The target was a response regulatory domain-containing protein.

Target sequence: MNLYILEDSVLIQNRLIRLVEEVPGMHVLGVASDMGSAYQALLGNDADALILDIQLADGNGLQLLKNIKQSKPGIKVVVLTNHVTEDNRLHAMRAGADGFLDKSTDFSLLQDYLLRWQQPDSNHQIN

Starting nanobody (numbered sequentially along the chain): EVQLVESGGGVVQPGGSLRLSCVASRIDVSTAVMAWYRQTPGNQRDWLATIFIDGMTIYADSVKGRFTVSRDNAKNTVYLQMNSLRPEDTALYYCRDERNGYWGQGTLVTVSS

In silico complex, binder last:
Amino acid sequence: MNLYILEDSVLIQNRLIRLVEEVPGMHVLGVASDMGSAYQALLGNDADALILDIQLADGNGLQLLKNIKQSKPGIKVVVLTNHVTEDNRLHAMRAGADGFLDKSTDFSLLQDYLLRWQQPDSNHQIN
Amino acid sequence: EVQLVESGGGVVQPGGSLRLSCVASRIDVSTAVMAWYRQTPGNQRDWLATIFIDGMTIYADSVKGRFTVSRDNAKNTVYLQMNSLRPEDTALYYCRDERNGYWGQGTLVTVSS
Repeated sequence: MNLYILEDSVLIQNRLIRLVEEVPGMHVLGVASDMGSAYQALLGNDADALILDIQLADGNGLQLLKNIKQSKPGIKVVVLTNHVTEDNRLHAMRAGADGFLDKSTDFSLLQDYLLRWQQPDSNHQIN
Repeated sequence: EVQLVESGGGVVQPGGSLRLSCVASRIDVSTAVMAWYRQTPGNQRDWLATIFIDGMTIYADSVKGRFTVSRDNAKNTVYLQMNSLRPEDTALYYCRDERNGYWGQGTLVTVSS
């Protein structure tokens, strides 16, 4: 299962790579720190999943999420953010997020999402 | 049938500006995801910019800050404003309907010193 990371902090990027690659069957395809790089990467690869920050270097990740879901409706998206409010949670879920996690406390919950998405009876990832 | 017709290409000096147009037929640009690409000889087409249905725009790093995509729904036209042009911007420029995969014929831009 191939995953892309949309995060502008190199420190957080590196931590996320380690966490994702600890999960058997997960592979990080790459990282991006801005909307253009993220979109360009998604045009050029077969990502099954995204980790997405709401605040990207050049814009609002929720608007990008909405537009990506229109193009790739089967992609799994977890929003991971420091800006945890009920309004942001609702906006993320309305934009099509499959999860909404706090960067400061919820990294272990990220791995739970990744394990659930890989369950053998969830074979929608087979082409 | 869907047609995308690019125009506005030409020869310009480094540092110059051009505005490209893409006139669409039989699709409505206001409900389409429209993009600009370019191609140099012997290479794949490179993505440059996209304008989404909701008006969000995004750009490749190579053109960010120099190129601007926009649209005029009344004229069913998408634009690419290109500023601070460099010799490496010399290419055939295409507009594309991203969702349906339709391409225009291209318009040539030459930036020469």

All structures and binding effects here were predicted by computation, and none was measured in an experiment.

Trial 1 combined Phe52Tyr and Asp54His in CDR2, and predicted affinity fell sharply from that of the starting nanobody, the initial working design. The binder's Phe52 had packed against target Tyr39 and Asn67, while its Asp54 had hydrogen-bonded to target Gln63 and Asn67. The variant had no reliable pose, but an added hydroxyl or a bulky imidazole may have disturbed that arrangement.

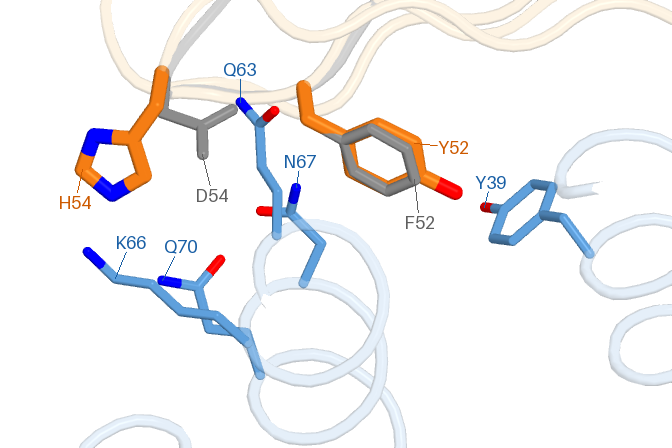
Phe52Tyr and Asp54His overlaid on the earlier pose near target Tyr39, Gln63 and Asn67, with old side chains gray, new ones orange and target residues blue. Dashes in these pictures mark polar contacts in a single prediction; a bond that most other predictions lack is treated as absent in the text.

Trial 2, Thr50His with Phe52Gly, gave a much poorer predicted binder. Both original CDR2 side chains had rested against target Tyr39. Glycine removed an aromatic partner for that ring and histidine added bulk beside it, either of which could explain why no convincing complex emerged.

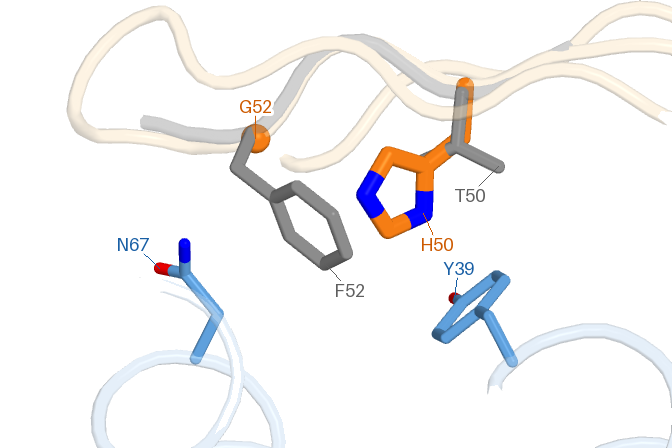
Thr50His and Phe52Gly superimposed on the earlier pose beside target Tyr39 and Asn67.

In trial 3, Thr50Ala and Phe52Tyr sent computed binding far down. Alanine offered target Tyr39 less surface than threonine, and tyrosine made the tip of the binder's ring polar. With the pose uncertain, neither effect could be confirmed.

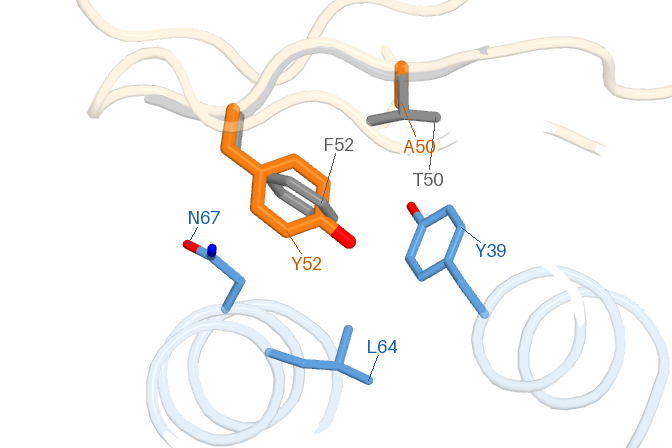
Thr50Ala and Phe52Tyr placed on the earlier pose near target Tyr39, Leu64 and Asn67.

Trial 4 paired Thr50Ala with Asp54Gln and was expected to be a much weaker binder. Glutamine can hydrogen-bond, but it is neutral and longer than aspartate, so it may have fitted target Gln63 and Asn67 poorly. Packing on target Tyr39 could also have suffered, and no dependable pose was found.

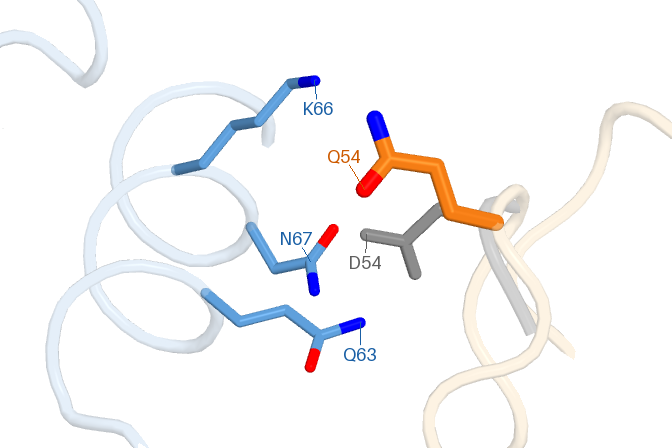
Asp54Gln overlaid on the earlier pose by target Gln63, Lys66 and Asn67.

With Asp54Val and Met56Phe in trial 5, predicted affinity dropped steeply. The binder's Met56, also in CDR2, had lain against target Met35, Gln63 and Leu64. The variant could not be placed with confidence, though valine's side chain had no way to reproduce the hydrogen bonds of Asp54.

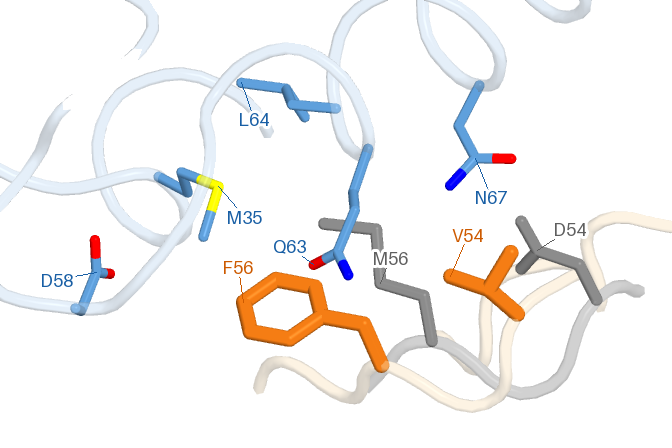
Asp54Val and Met56Phe with target Met35, Gln63, Leu64 and Asn67.

Trial 6 combined Met56Phe with Ile58Leu, and computed binding went up greatly. The binder's Phe56 kept contact with target Met35 and Gln63 and exchanged Leu64 for Asn67. At CDR2 position 58, isoleucine had packed on target Tyr39, whereas leucine reached Met35 as well. The binder's Asp54 lost its hydrogen bond to target Gln63 but formed a salt bridge with Lys66.

Leucine branches farther from the backbone than isoleucine, which may have helped it cover this hydrophobic patch, although the mutations were not tested separately. Since Phe56 was tolerated here, Asp54Val became the likelier problem in trial 5. Both new mutations entered the working design.

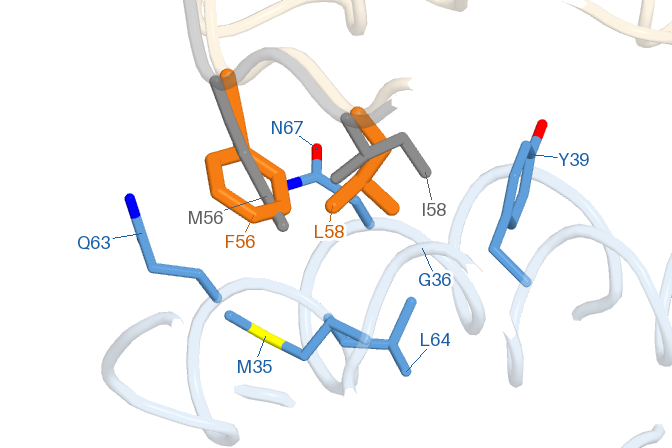
Met56Phe and Ile58Leu among target Met35, Tyr39, Gln63, Leu64 and Asn67.

Trial 7 introduced Glu98Leu and Arg99Ser in CDR3, producing a far poorer predicted binder than the new working design. Glu98 had only grazed target Tyr39 and Leu43, and Arg99 had brushed target Gln70 and Ser71. Such light contacts did not explain the loss, and there was no trustworthy pose to inspect.

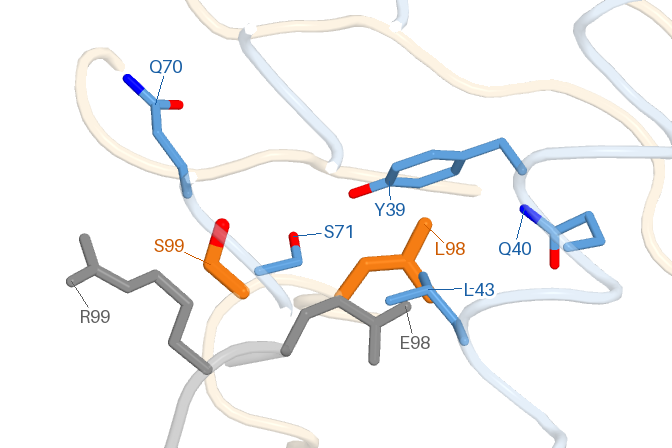
Glu98Leu and Arg99Ser near target Tyr39, Leu43, Gln70 and Ser71.

Predicted affinity also fell heavily in trial 8, with Phe52His and Glu98Asp. Histidine put a smaller, more polar ring where phenylalanine had met target Tyr39 and Asn67, while aspartate shortened a peripheral side chain. Poorer ring packing was plausible, but the binder's placement was unresolved.

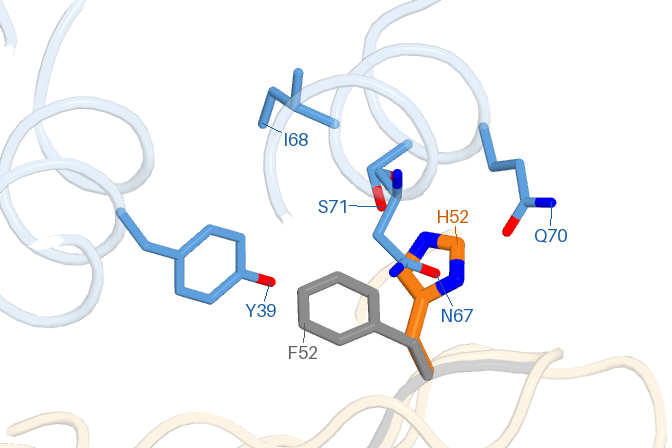
Phe52His superimposed on the earlier pose near target Tyr39, Asn67 and Gln70.

Trial 9, Asp54Ser with Leu58Tyr, was expected to be a far weaker binder. Serine gave up the salt bridge to target Lys66 and scarcely reached Gln63. Tyrosine kept target Met35 and Tyr39, added Gly36, Leu64 and Asn67, and hydrogen-bonded to Asn67. The binder's Ile53 also gained target Gln70, but its Phe56 lost Met35 and Asn67. The larger ring may therefore have made its contacts at a neighbor's expense.

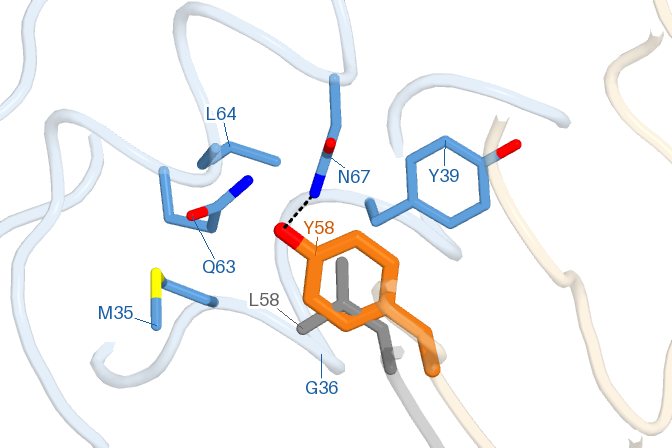
Leu58Tyr with target Met35, Gly36, Tyr39, Leu64 and Asn67.

For Thr50Asp and Phe56Leu in trial 10, computed binding went down a long way. Aspartate brought a charge to where threonine had packed on target Tyr39, and leucine replaced the ring lying on target Met35, Gln63 and Asn67. Burying a charge could have been costly, though no credible pose was available to show it.

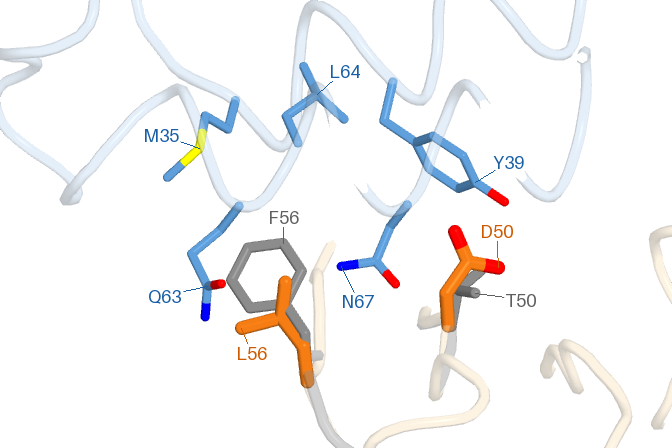
Thr50Asp and Phe56Leu overlaid on the earlier pose near target Met35, Tyr39, Gln63 and Asn67.

Trial 11 used Thr50Met and Glu98Ile and yielded a much poorer predicted binder. Met50 packed on target Tyr39 and Gln40, and Ile98 on target Leu43. The binder's Val33, Tyr37 and Phe52 also gained contacts, with target Tyr39, Gln40 and Leu64 respectively. However, its framework Trp47 came away from target Tyr39 and Leu43, and the Asp54 salt bridge disappeared. The new hydrophobic side chains seemed to have displaced more valuable interactions.

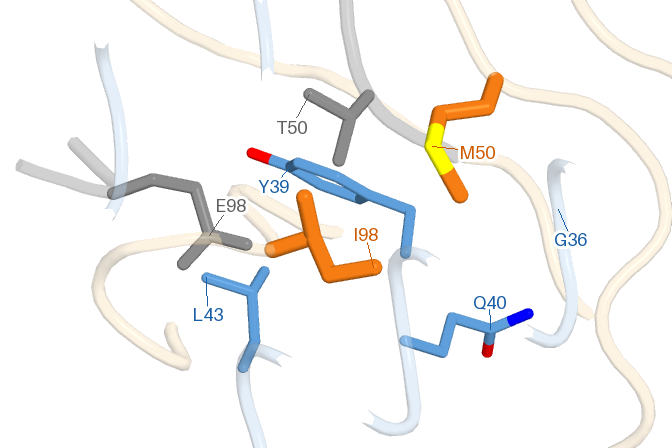
Thr50Met and Glu98Ile beside target Tyr39, Gln40 and Leu43.

In trial 12, Asp54Glu and Glu98Ser lowered predicted affinity severely and left the pose in doubt. Glutamate preserved the charge that had paired with target Lys66, but held it on a longer arm. Reach may thus have mattered as well as charge, although losing the binder's Glu98 could equally have been responsible.

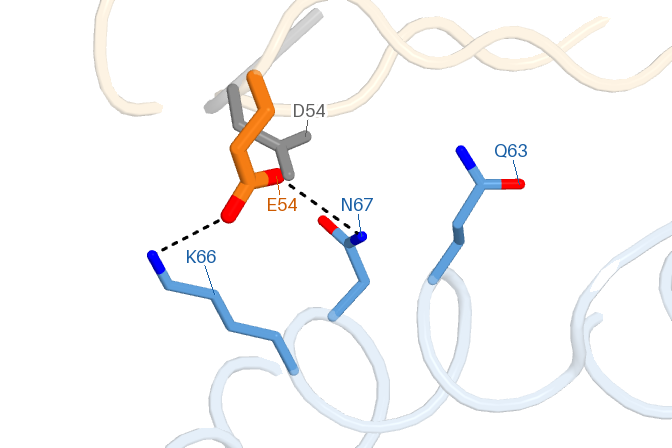
Asp54Glu near target Gln63, Lys66 and Asn67.

Trial 13 joined Val33Ile in CDR1 to Phe52Ile, and the result was expected to be a much weaker binder. The binder's Val33 had made only glancing contact with target Tyr39 and Ser71. No reliable complex was obtained, but branched isoleucine at position 52 may have been a poor substitute for a flat ring against target Tyr39 and Asn67.

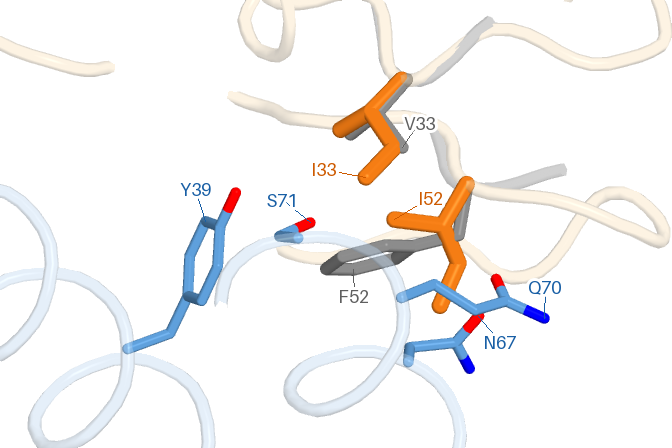
Val33Ile and Phe52Ile placed on the earlier pose by target Tyr39, Asn67, Gln70 and Ser71.

With Phe52Val and Phe56Asn in trial 14, computed binding went down. The nanobody adopted a different pose, with Val52 against target Gly30 and Asn56 just skimming target Tyr4, Gly30 and Val31. Removing both rings probably left too little hydrophobic surface to hold the original site.

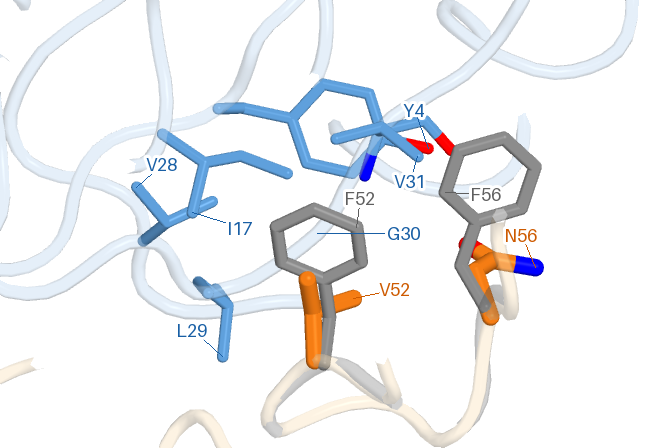
Phe52Val and Phe56Asn near target Tyr4, Gly30 and Val31, with the old binder overlaid on the new pose.

Trial 15, Leu58Phe with Tyr59Phe, made a far poorer predicted binder. Like tyrosine before it, Phe58 spread onto target Gly36, Leu64 and Asn67, while the binder's Phe56 lost Met35 and Asn67. Binder position 59 lost its faint contact with target Gly36. New contacts from the binder's Val33, Phe52 and Ile53 backbone to target Gln70 did not compensate. The repeated pattern suggested that a ring at position 58 crowded Phe56.

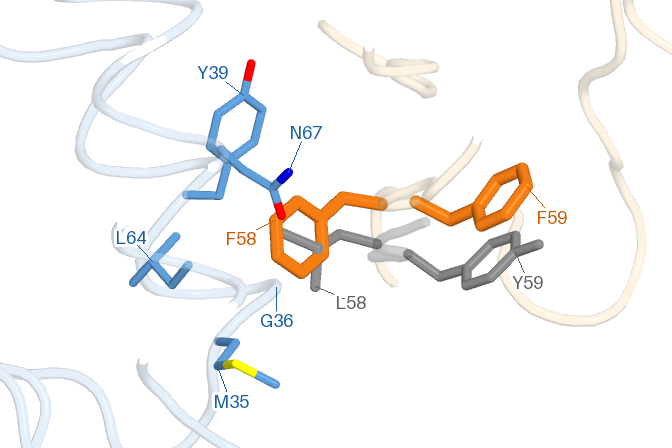
Leu58Phe and Tyr59Phe with target Met35, Gly36, Tyr39, Leu64 and Asn67.

Trial 16 combined Val33Ile with Phe56Met, and predicted affinity rose. Where valine had hardly reached the target, Ile33 packed on Gln70 and Ser71. The restored Met56 lay against target Met35, Gln63 and Leu64. The binder's Asp54 gave up target Lys66 but packed on Gln63 and recovered its hydrogen bond there. Extra reach at position 33, methionine's flexibility, or both may have helped. Both mutations were kept, and the tolerance of Ile33 pointed toward Phe52Ile as the trouble in trial 13.

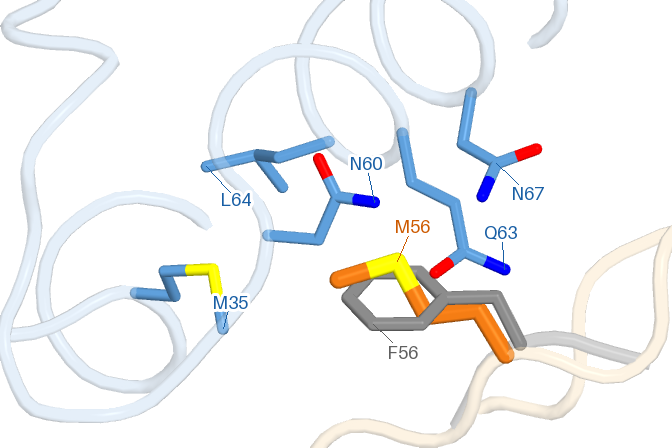
Phe56Met among target Met35, Gln63, Leu64 and Asn67.

That working design was the best overall. It differed from the start only by Val33Ile and Ile58Leu, had a confidently modelled interface, and was expected to be a much stronger binder.

Final sequence: EVQLVESGGGVVQPGGSLRLSCVASRIDVSTAIMAWYRQTPGNQRDWLATIFIDGMTLYADSVKGRFTVSRDNAKNTVYLQMNSLRPEDTALYYCRDERNGYWGQGTLVTVSS

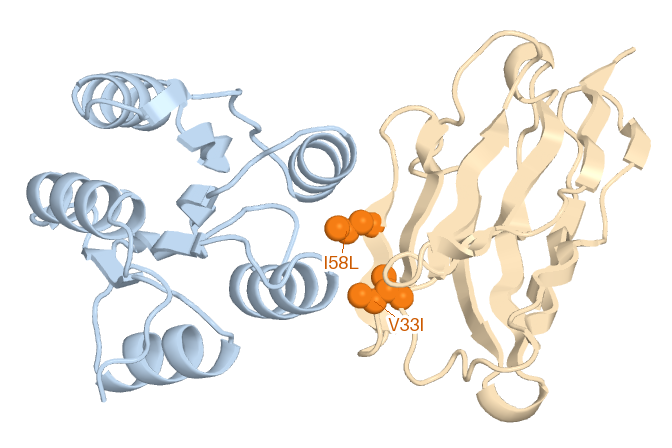
The final complex, with the target pale blue, the binder pale orange and the side chains changed by Val33Ile and Ile58Leu as orange spheres.

Overall, the predictions favored close packing around target Tyr39 and Met35. On the binder, that meant Trp47 across target Tyr39, Gln40 and Leu43, a small, uncharged Thr50, an aromatic Phe52, and leucine at position 58 bridging Tyr39 and Met35. Position 56 suited methionine or phenylalanine, Ile33 extended the packing to target Gln70 and Ser71, and the short, acidic Asp54 supplied hydrogen bonds to target Gln63 and Asn67.

The predictions disfavored rings at binder position 58, and extra contacts that came at the cost of those made by Trp47 or residue 56. Every variant that replaced the binder's Thr50, Phe52, Asp54 or Glu98 was also a poorer predicted binder, although the mutations always came in pairs, so the case for keeping each residue remained an inference.